# Reading the interface between a minibinder and FlgN

The starting design was an 81-residue minibinder that laid two helices against the FlgN protein of Mycetocola. All structures and outcomes described here were computed, and none was tested in the laboratory.

Target sequence: MIENDGGVSGFAPGELSRVLDLLDQQRRRILELSALVSAGRRELLRSTGVLSWRSPARLEFDSRLSDVHRVLASGSNALQVALAECNRACDLVRSGLAAEGAGIAAGSSFVGLPARGAR

Starting binder: PESFEKRLKEFGKTFKKILKKMESNDDNPEKLKELKEQFAEKLNKLKEFIKKHIKGDIEGLRELLKKLEERGKKKPEDEEW

Here is the predicted structure of the unmutated complex.
């Protein structure tokens, strides 16, 4: 995982902005998939909760379906962990971008030289 | 039809149909056996579909994070002669 300011300071100017774009793309994919998993869980709950049918066949159906709910819940939890990891990485990169801006105008590679042909 | 959302909705509709058919055929062991097999097959397909999709996205993120960690630790090559 990205650990500290040393982990971000090795990037060239402009590289951090591109990294943030990539992380935002991953964040959006994770959020979209998490929403789809939640929707799928709700659909399955609706499908299993609407019948008062009692039989050995219903018990087997319920048992197999509960395994799917467990897989979906585990997947939802894994997505939340991944989202948190992604958000922390985004925050680290944004801090690096802010440090570049605080030393000079955004996009400058050198501290204190916004209009002097910085390199 | 290739979208993840569409496939999840199709699975949900299929499960609901199978469940209703099982209820309607509770007194028909031959039909119930057929329906249970259909359900098990669709269940396994759904589980594999979800696992593959979730694992793929998480692994993609983790590979990106690993590369960023390695990239941030690297020294410029111009100093390593």
């Amino acid at each position: 995982m990205i650990e500290n300011d040393g982990g971000v300071s090795g990037f060239a100017p402009g590289e951090l902005s591109r990294v943030l774009d990539l992380l935002d793309q991953q964040r959006r994919r994770i959020l979209e998939l998490s929403a789809l998993v939640s929707a799928g869980r709700r659909e399955l709950l609706r499908s299993t909760g609407v019948l008062s049918w009692r039989s050995p066949a219903r018990l087997e159906f319920d048992s197999r379906l509960s395994d799917v709910h467990r897989v979906l819940a585990s997947g939802s939890n894994a997505l939340q962990v991944a989202l948190a990891e992604c958000n922390r990485a985004c925050d680290l990169v944004r801090s690096g971008l802010a440090a570049e801006g605080a030393g000079i105008a955004a996009g400058s590679s050198f501290v204190g030289l916004p209009a002097r042909g910085a390199r | 039809p290739e979208s993840f959302e569409k496939r999840l909705k199709e699975f949900g509709k299929t499960f609901k149909k199978i469940l209703k058919k099982m209820e309607s055929n509770d007194d028909n062991p031959e039909k119930l056996k057929e329906l249970k097999e259909q359900f098990a097959e669709k269940l396994n397909k759904l589980k594999e579909f979800i696992k593959k999709h979730i694992k793929g996205d998480i692994e993609g993120l983790r590979e990106l994070l690993k590369k960023l960690e390695e990239r941030g630790k690297k020294k410029p090559e111009d100093e390593e002669w």

The binder's first helix rested on target Leu33, Leu36 and Leu44, and its end, with the following loop, met target Trp53. The long second helix ran past target Phe61, Val68, Leu72 and Leu79 to the target's N-terminal loop, with salt bridges flanking this hydrophobic track. Below, target residues are labelled as such; all other residues, and all mutations, belong to the binder.

## The second helix and the connecting loop

The first candidate combined R7K, R62K and L65E, and the modelled interface deteriorated sharply. Arg7 had lacked a steady partner, Arg62 had formed a salt bridge with target Glu85, and Leu65 had leaned on target Met1 and Glu85. The candidate could not be placed reliably. Repulsion between Glu65 and target Glu85 was a plausible cause, though not isolated.

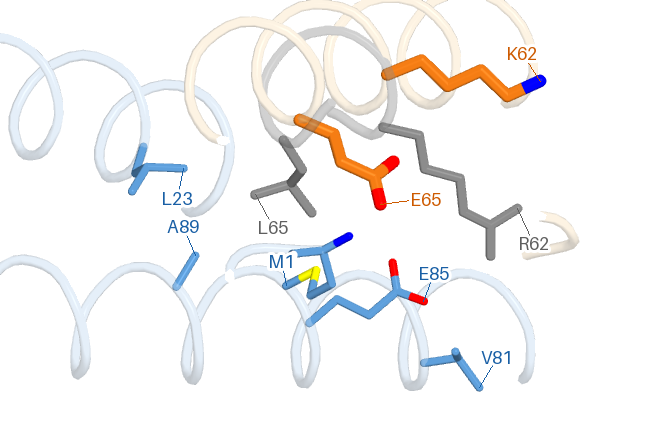
L65E and R62K are overlaid on the earlier pose near target Met1 and Glu85, with old side chains gray, new ones orange and target residues blue. Throughout, dashed lines are the polar contacts of just the one model drawn; the text counts only contacts that most of the models share.

With I50P, L64K and E69R, the modelled interface deteriorated. Lys64 only grazed target Gln26, whereas leucine had covered target Leu22 and Leu23, and Arg69 lost the glutamate's hydrogen bond to the backbone of target Met1. Pro50 still touched target Leu72, although proline may have strained the helix.

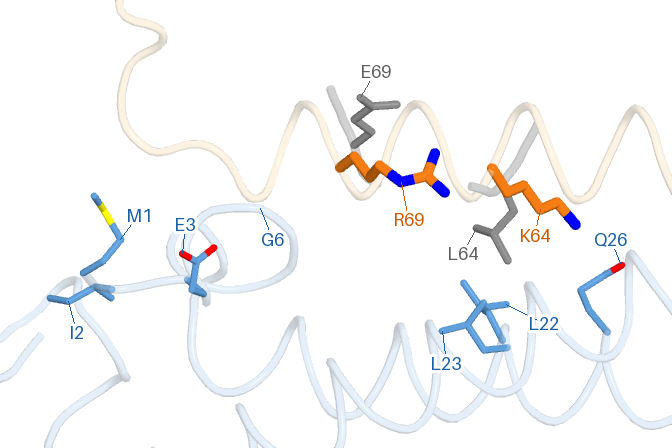
L64K and E69R are shown with target Met1, Leu22, Leu23 and Gln26.

D26V, E69L and G72Q together brought a large deterioration of the modelled interface. Asp26, in the loop, had hydrogen-bonded to target Trp53 and Ser55, while Gly72 had brushed the target's N-terminal loop. No trustworthy arrangement emerged, but neither valine nor leucine could have reproduced the side-chain hydrogen bonds of Asp26 and Glu69.

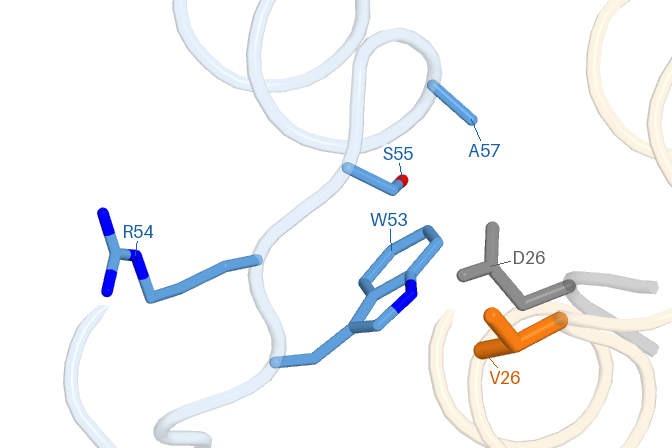
D26V is overlaid on the earlier pose beside target Trp53 and Ser55.

The next candidate carried E5W, K36L and F39E, and its modelled interface deteriorated severely. Glu5 had touched target Leu36, Lys36 had paired with target Glu60, and Phe39 had lain against target Phe61 and Arg64. The new placement was uncertain; removing a salt bridge and charging a hydrophobic position may both have contributed.

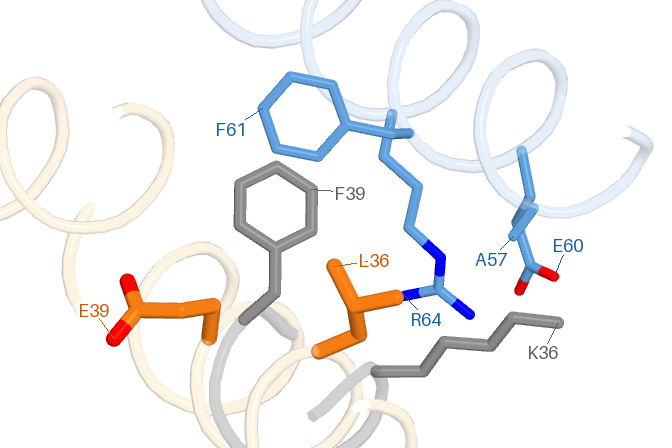
K36L and F39E are overlaid on the earlier pose near target Glu60, Phe61 and Arg64.

After L64F, E69I and G72N, the modelled interface deteriorated greatly. These positions had faced target Leu22, Leu23 and the target's N-terminal loop. Without a dependable pose, the three effects could not be told apart.

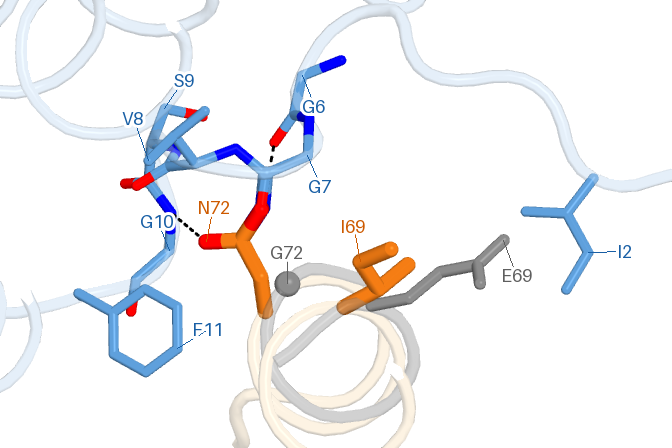
G72N and E69I appear with target Ile2, Val8, Gly10 and Phe11.

E69I alone also made the modelled interface deteriorate greatly, again leaving the placement unresolved. Although Glu69 sat near the like charge of target Glu3, its hydrogen bond to the backbone of target Met1 apparently mattered more. This mutation could have accounted for the preceding result by itself.

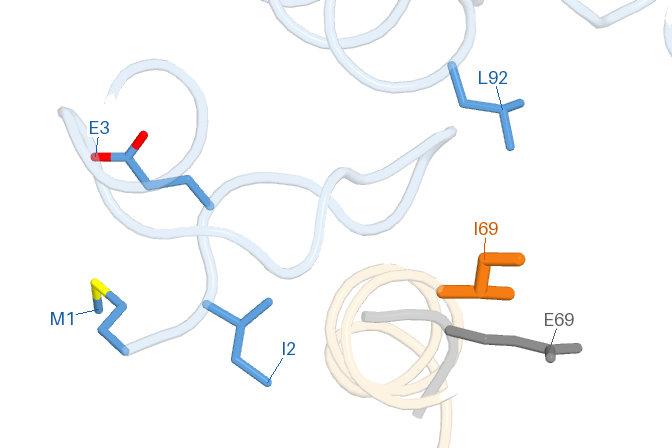
E69I is shown beside target Met1, Ile2 and Glu3.

Combining D26K, R62K and L64I led to a steep deterioration of the modelled interface. The original residues had engaged target Trp53 and Ser55, target Glu85, and target Leu22 and Leu23, respectively. No reliable new contacts were available, but the charge reversal in the loop was chemically the most drastic change.

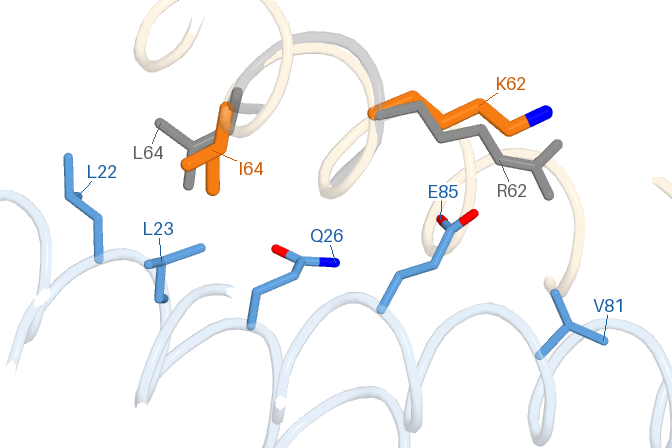
L64I and R62K are drawn with target Leu22, Leu23 and Glu85.

## Polar edges and neighbouring packing

With the single mutation D57E, the modelled interface improved. Like the aspartate, Glu57 on the second helix formed a salt bridge with target Arg29 and touched target Leu33; elsewhere, Leu43 gained contact with target Leu65. The extra methylene may have let the charges meet more comfortably. This candidate became the baseline, the design on which further mutations were made.

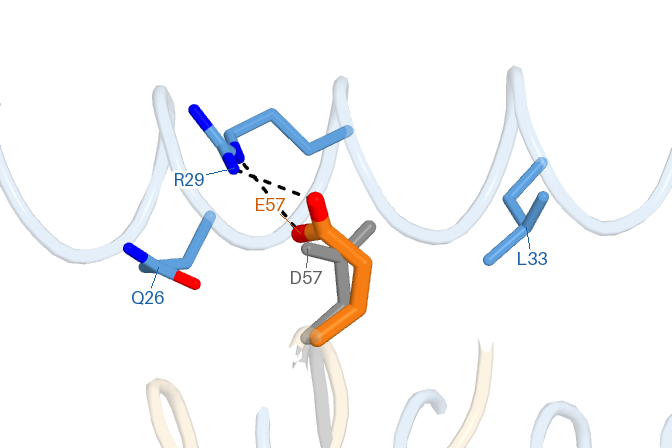
D57E is shown with target Gln26, Arg29 and Leu33.

E5Q, A40Y and G72N came next, and the modelled interface improved again. Gln5 stayed on target Leu36. Where Ala40 had scarcely reached target Arg64, tyrosine lay against it and hydrogen-bonded to target Glu60. Asn72 went beyond glycine's glancing contacts, meeting target Val8 and Phe11 and bonding to the backbone of target Gly10, a bond that Arg71 gave up. Filling these underused positions probably helped, though no mutation could be credited alone. All three entered the baseline.

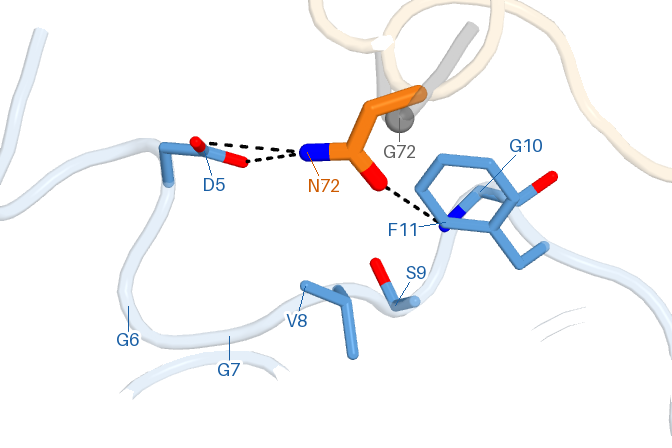
G72N appears beside target Val8, Gly10 and Phe11.

On adding E23W, L43M and I50M, the modelled interface deteriorated markedly. Trp23 and Met50 kept their predecessors' partners, but Met43, midway along the interface, retained only target Val68, losing target Arg64 and Leu65. Asp26 also lost its hydrogen bond to target Trp53, and Phe39 its contact with target Leu65. Leucine's branched shape may have suited this packing better.

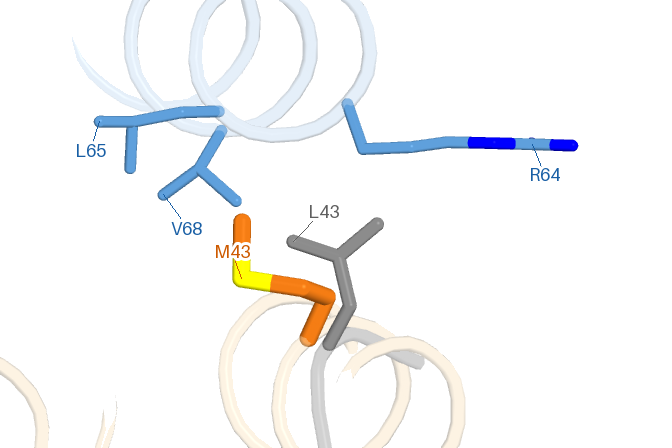
L43M is drawn with target Arg64, Leu65 and Val68.

E2L, K20Q and K75R left the modelled interface essentially unchanged. The old side chains had only skimmed target Leu36, Leu51 and Gly10, respectively, and the new ones found no lasting partners. These positions seemed peripheral, and the baseline was kept.

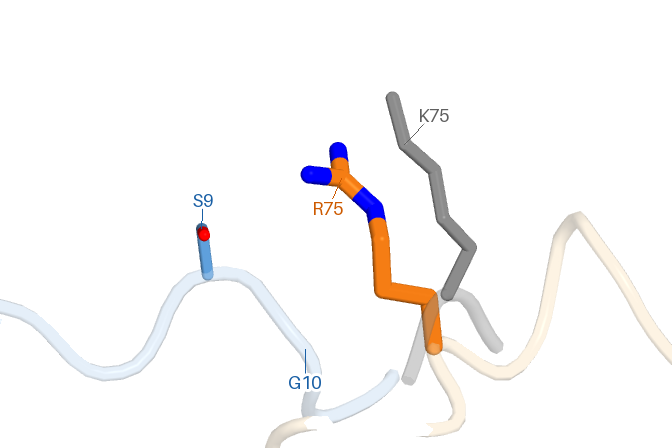
K75R is shown with target Ser9 and Gly10.

The candidate with S3E, D26K and Y40L showed a large deterioration of the modelled interface. Position 3 had no steady contact either way. Lys26 lost the loop's hydrogen bonds to target Trp53 and Ser55, and nearby Leu19, Met22 and Glu23 shed contacts too. Leu40 still touched target Arg64 but could not hydrogen-bond to target Glu60. Both candidates containing D26K had now fared badly, which suggested a cost without isolating it.

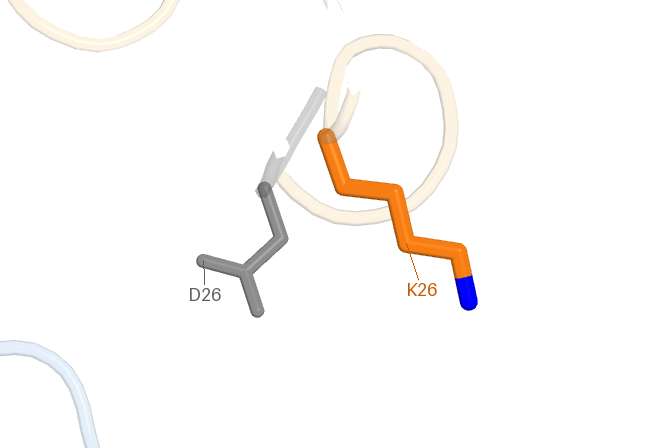
D26K is shown with the old binder overlaid on the new pose and no target residue near enough to draw.

## The central hydrophobic face

When L32F, L46Y and K51M were introduced along the second helix, the modelled interface improved. Position 32 exchanged target Ala57 for the aromatic target Trp53. Tyr46 traded leucine's contact with target Val68 for target Leu72 and a hydrogen bond to the backbone of target Gly40. Met51 kept target Val71 and added target Leu72 and Gly75, while Lys16 gained a salt bridge with target Glu43. Large, uncharged side chains plausibly suited this greasy surface, though their shares were unknown. All three were carried forward.

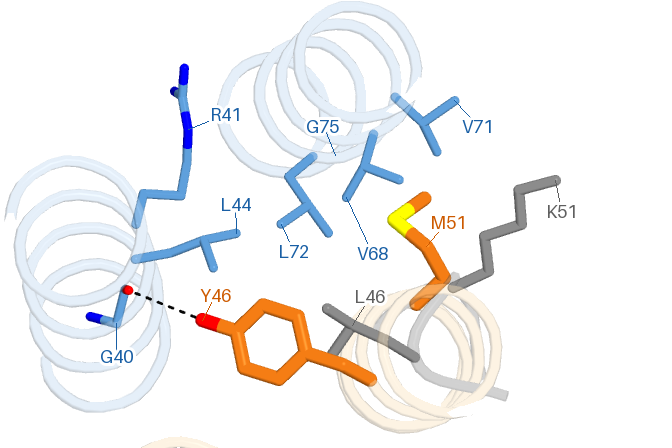
L46Y and K51M are shown among target Gly40, Val68, Val71, Leu72 and Gly75.

F39K by itself caused the modelled interface to deteriorate sharply. Phenylalanine had nestled against target Phe61 and Leu65, whereas lysine merely brushed target Leu51, and Phe32 lost target Trp53. The site appeared to reject charge, consistent with the earlier candidate containing F39E.

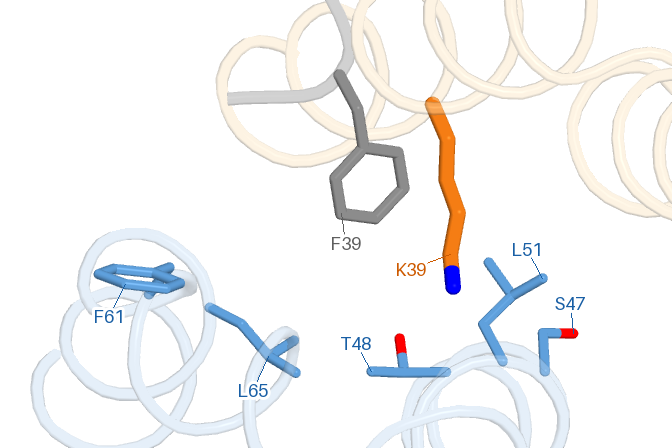
F39K appears with target Leu51, Phe61 and Leu65.

## Along the second helix toward the target's N-terminus

Under L64I, the modelled interface held about steady. Isoleucine covered target Leu22, Leu23 and Gln26 as leucine had; Glu57 gained hydrogen bonding while Asn72 lost some. The mutation was not adopted. Its tolerance here pointed toward D26K or R62K as the trouble in their earlier combination, although the baseline had since changed.

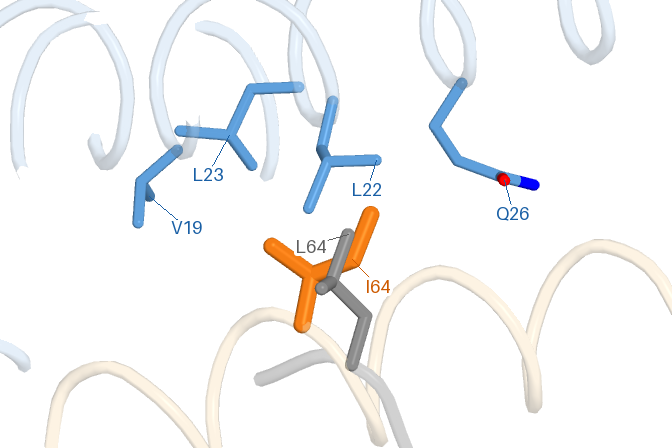
L64I is drawn with target Val19, Leu22, Leu23 and Gln26.

With F39L, Y40W and N72H, the modelled interface deteriorated. The smaller Leu39 kept target Phe61 but lost target Leu65, while Trp40 retained tyrosine's neighbours. His72 had no steady partner, whereas asparagine had touched target Val8 and Phe11 and bonded to the backbones of target Gly7 and Gly10. Thinner central packing, release of that loop, or both could have been responsible.

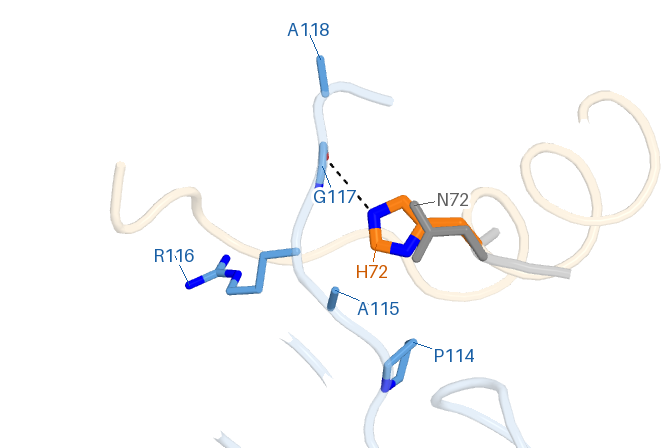
N72H is shown with the old binder overlaid on the new pose, alongside target Pro114 through Ala118.

K73F made no appreciable difference to the modelled interface and was not retained. Lys73 had formed a salt bridge with target Glu3, while phenylalanine found no steady partner, and Leu68 and Asn72 lost some loop contacts. The contacts did not explain why these losses cost so little.

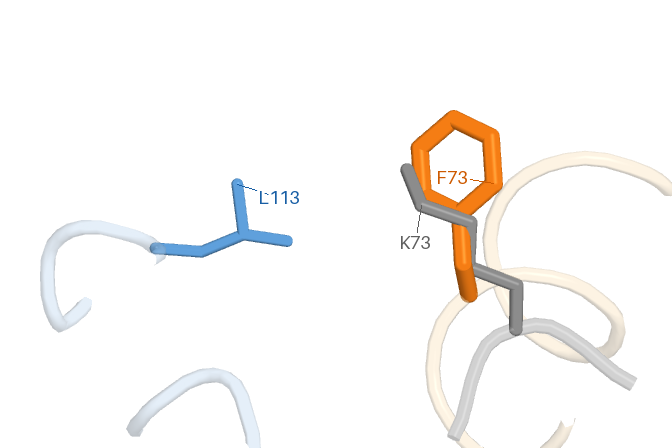
K73F is shown with the old binder overlaid on the new pose, alongside target Leu113.

## The whole interface

The best design carried E5Q, L32F, A40Y, L46Y, K51M, D57E and G72N. Its modelled interface was greatly improved over the start and was predicted with confidence.

Final binder: PESFQKRLKEFGKTFKKILKKMESNDDNPEKFKELKEQFYEKLNKYKEFIMKHIKGEIEGLRELLKKLEERNKKKPEDEEW

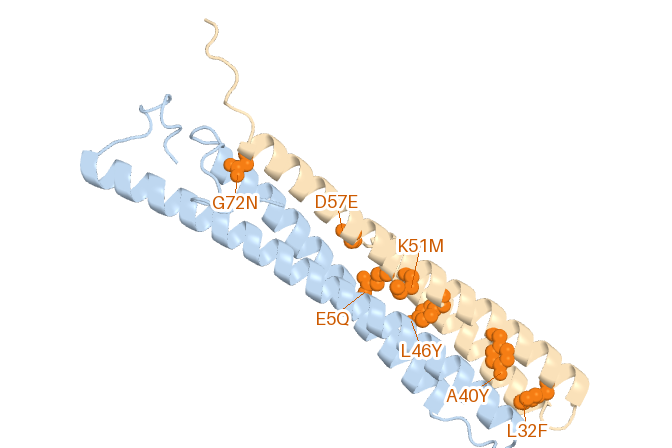
The final complex shows the target in pale blue and the binder in pale orange, with mutated side chains as orange spheres.

The predictions favored a continuous hydrophobic stripe: Phe39 against target Phe61 and Leu65, Leu43 against target Val68, and leucine or isoleucine at 64 against target Leu22 and Leu23. In combination, they also favored aromatics at 32, 40 and 46 and methionine at 51.

At the edges, they favored well-placed polar groups: Glu57 opposite target Arg29, Glu69 beside target Met1, and probably Asn72 along the backbone of the target's N-terminal loop. The clearest things to avoid were lysine at 39 and isoleucine at 69, each costly alone. Charges at 64 or 65 and replacements of Asp26 also warranted caution, although they were tried only in combinations, and neither Asp26 nor Leu65 kept a steady contact in the final model.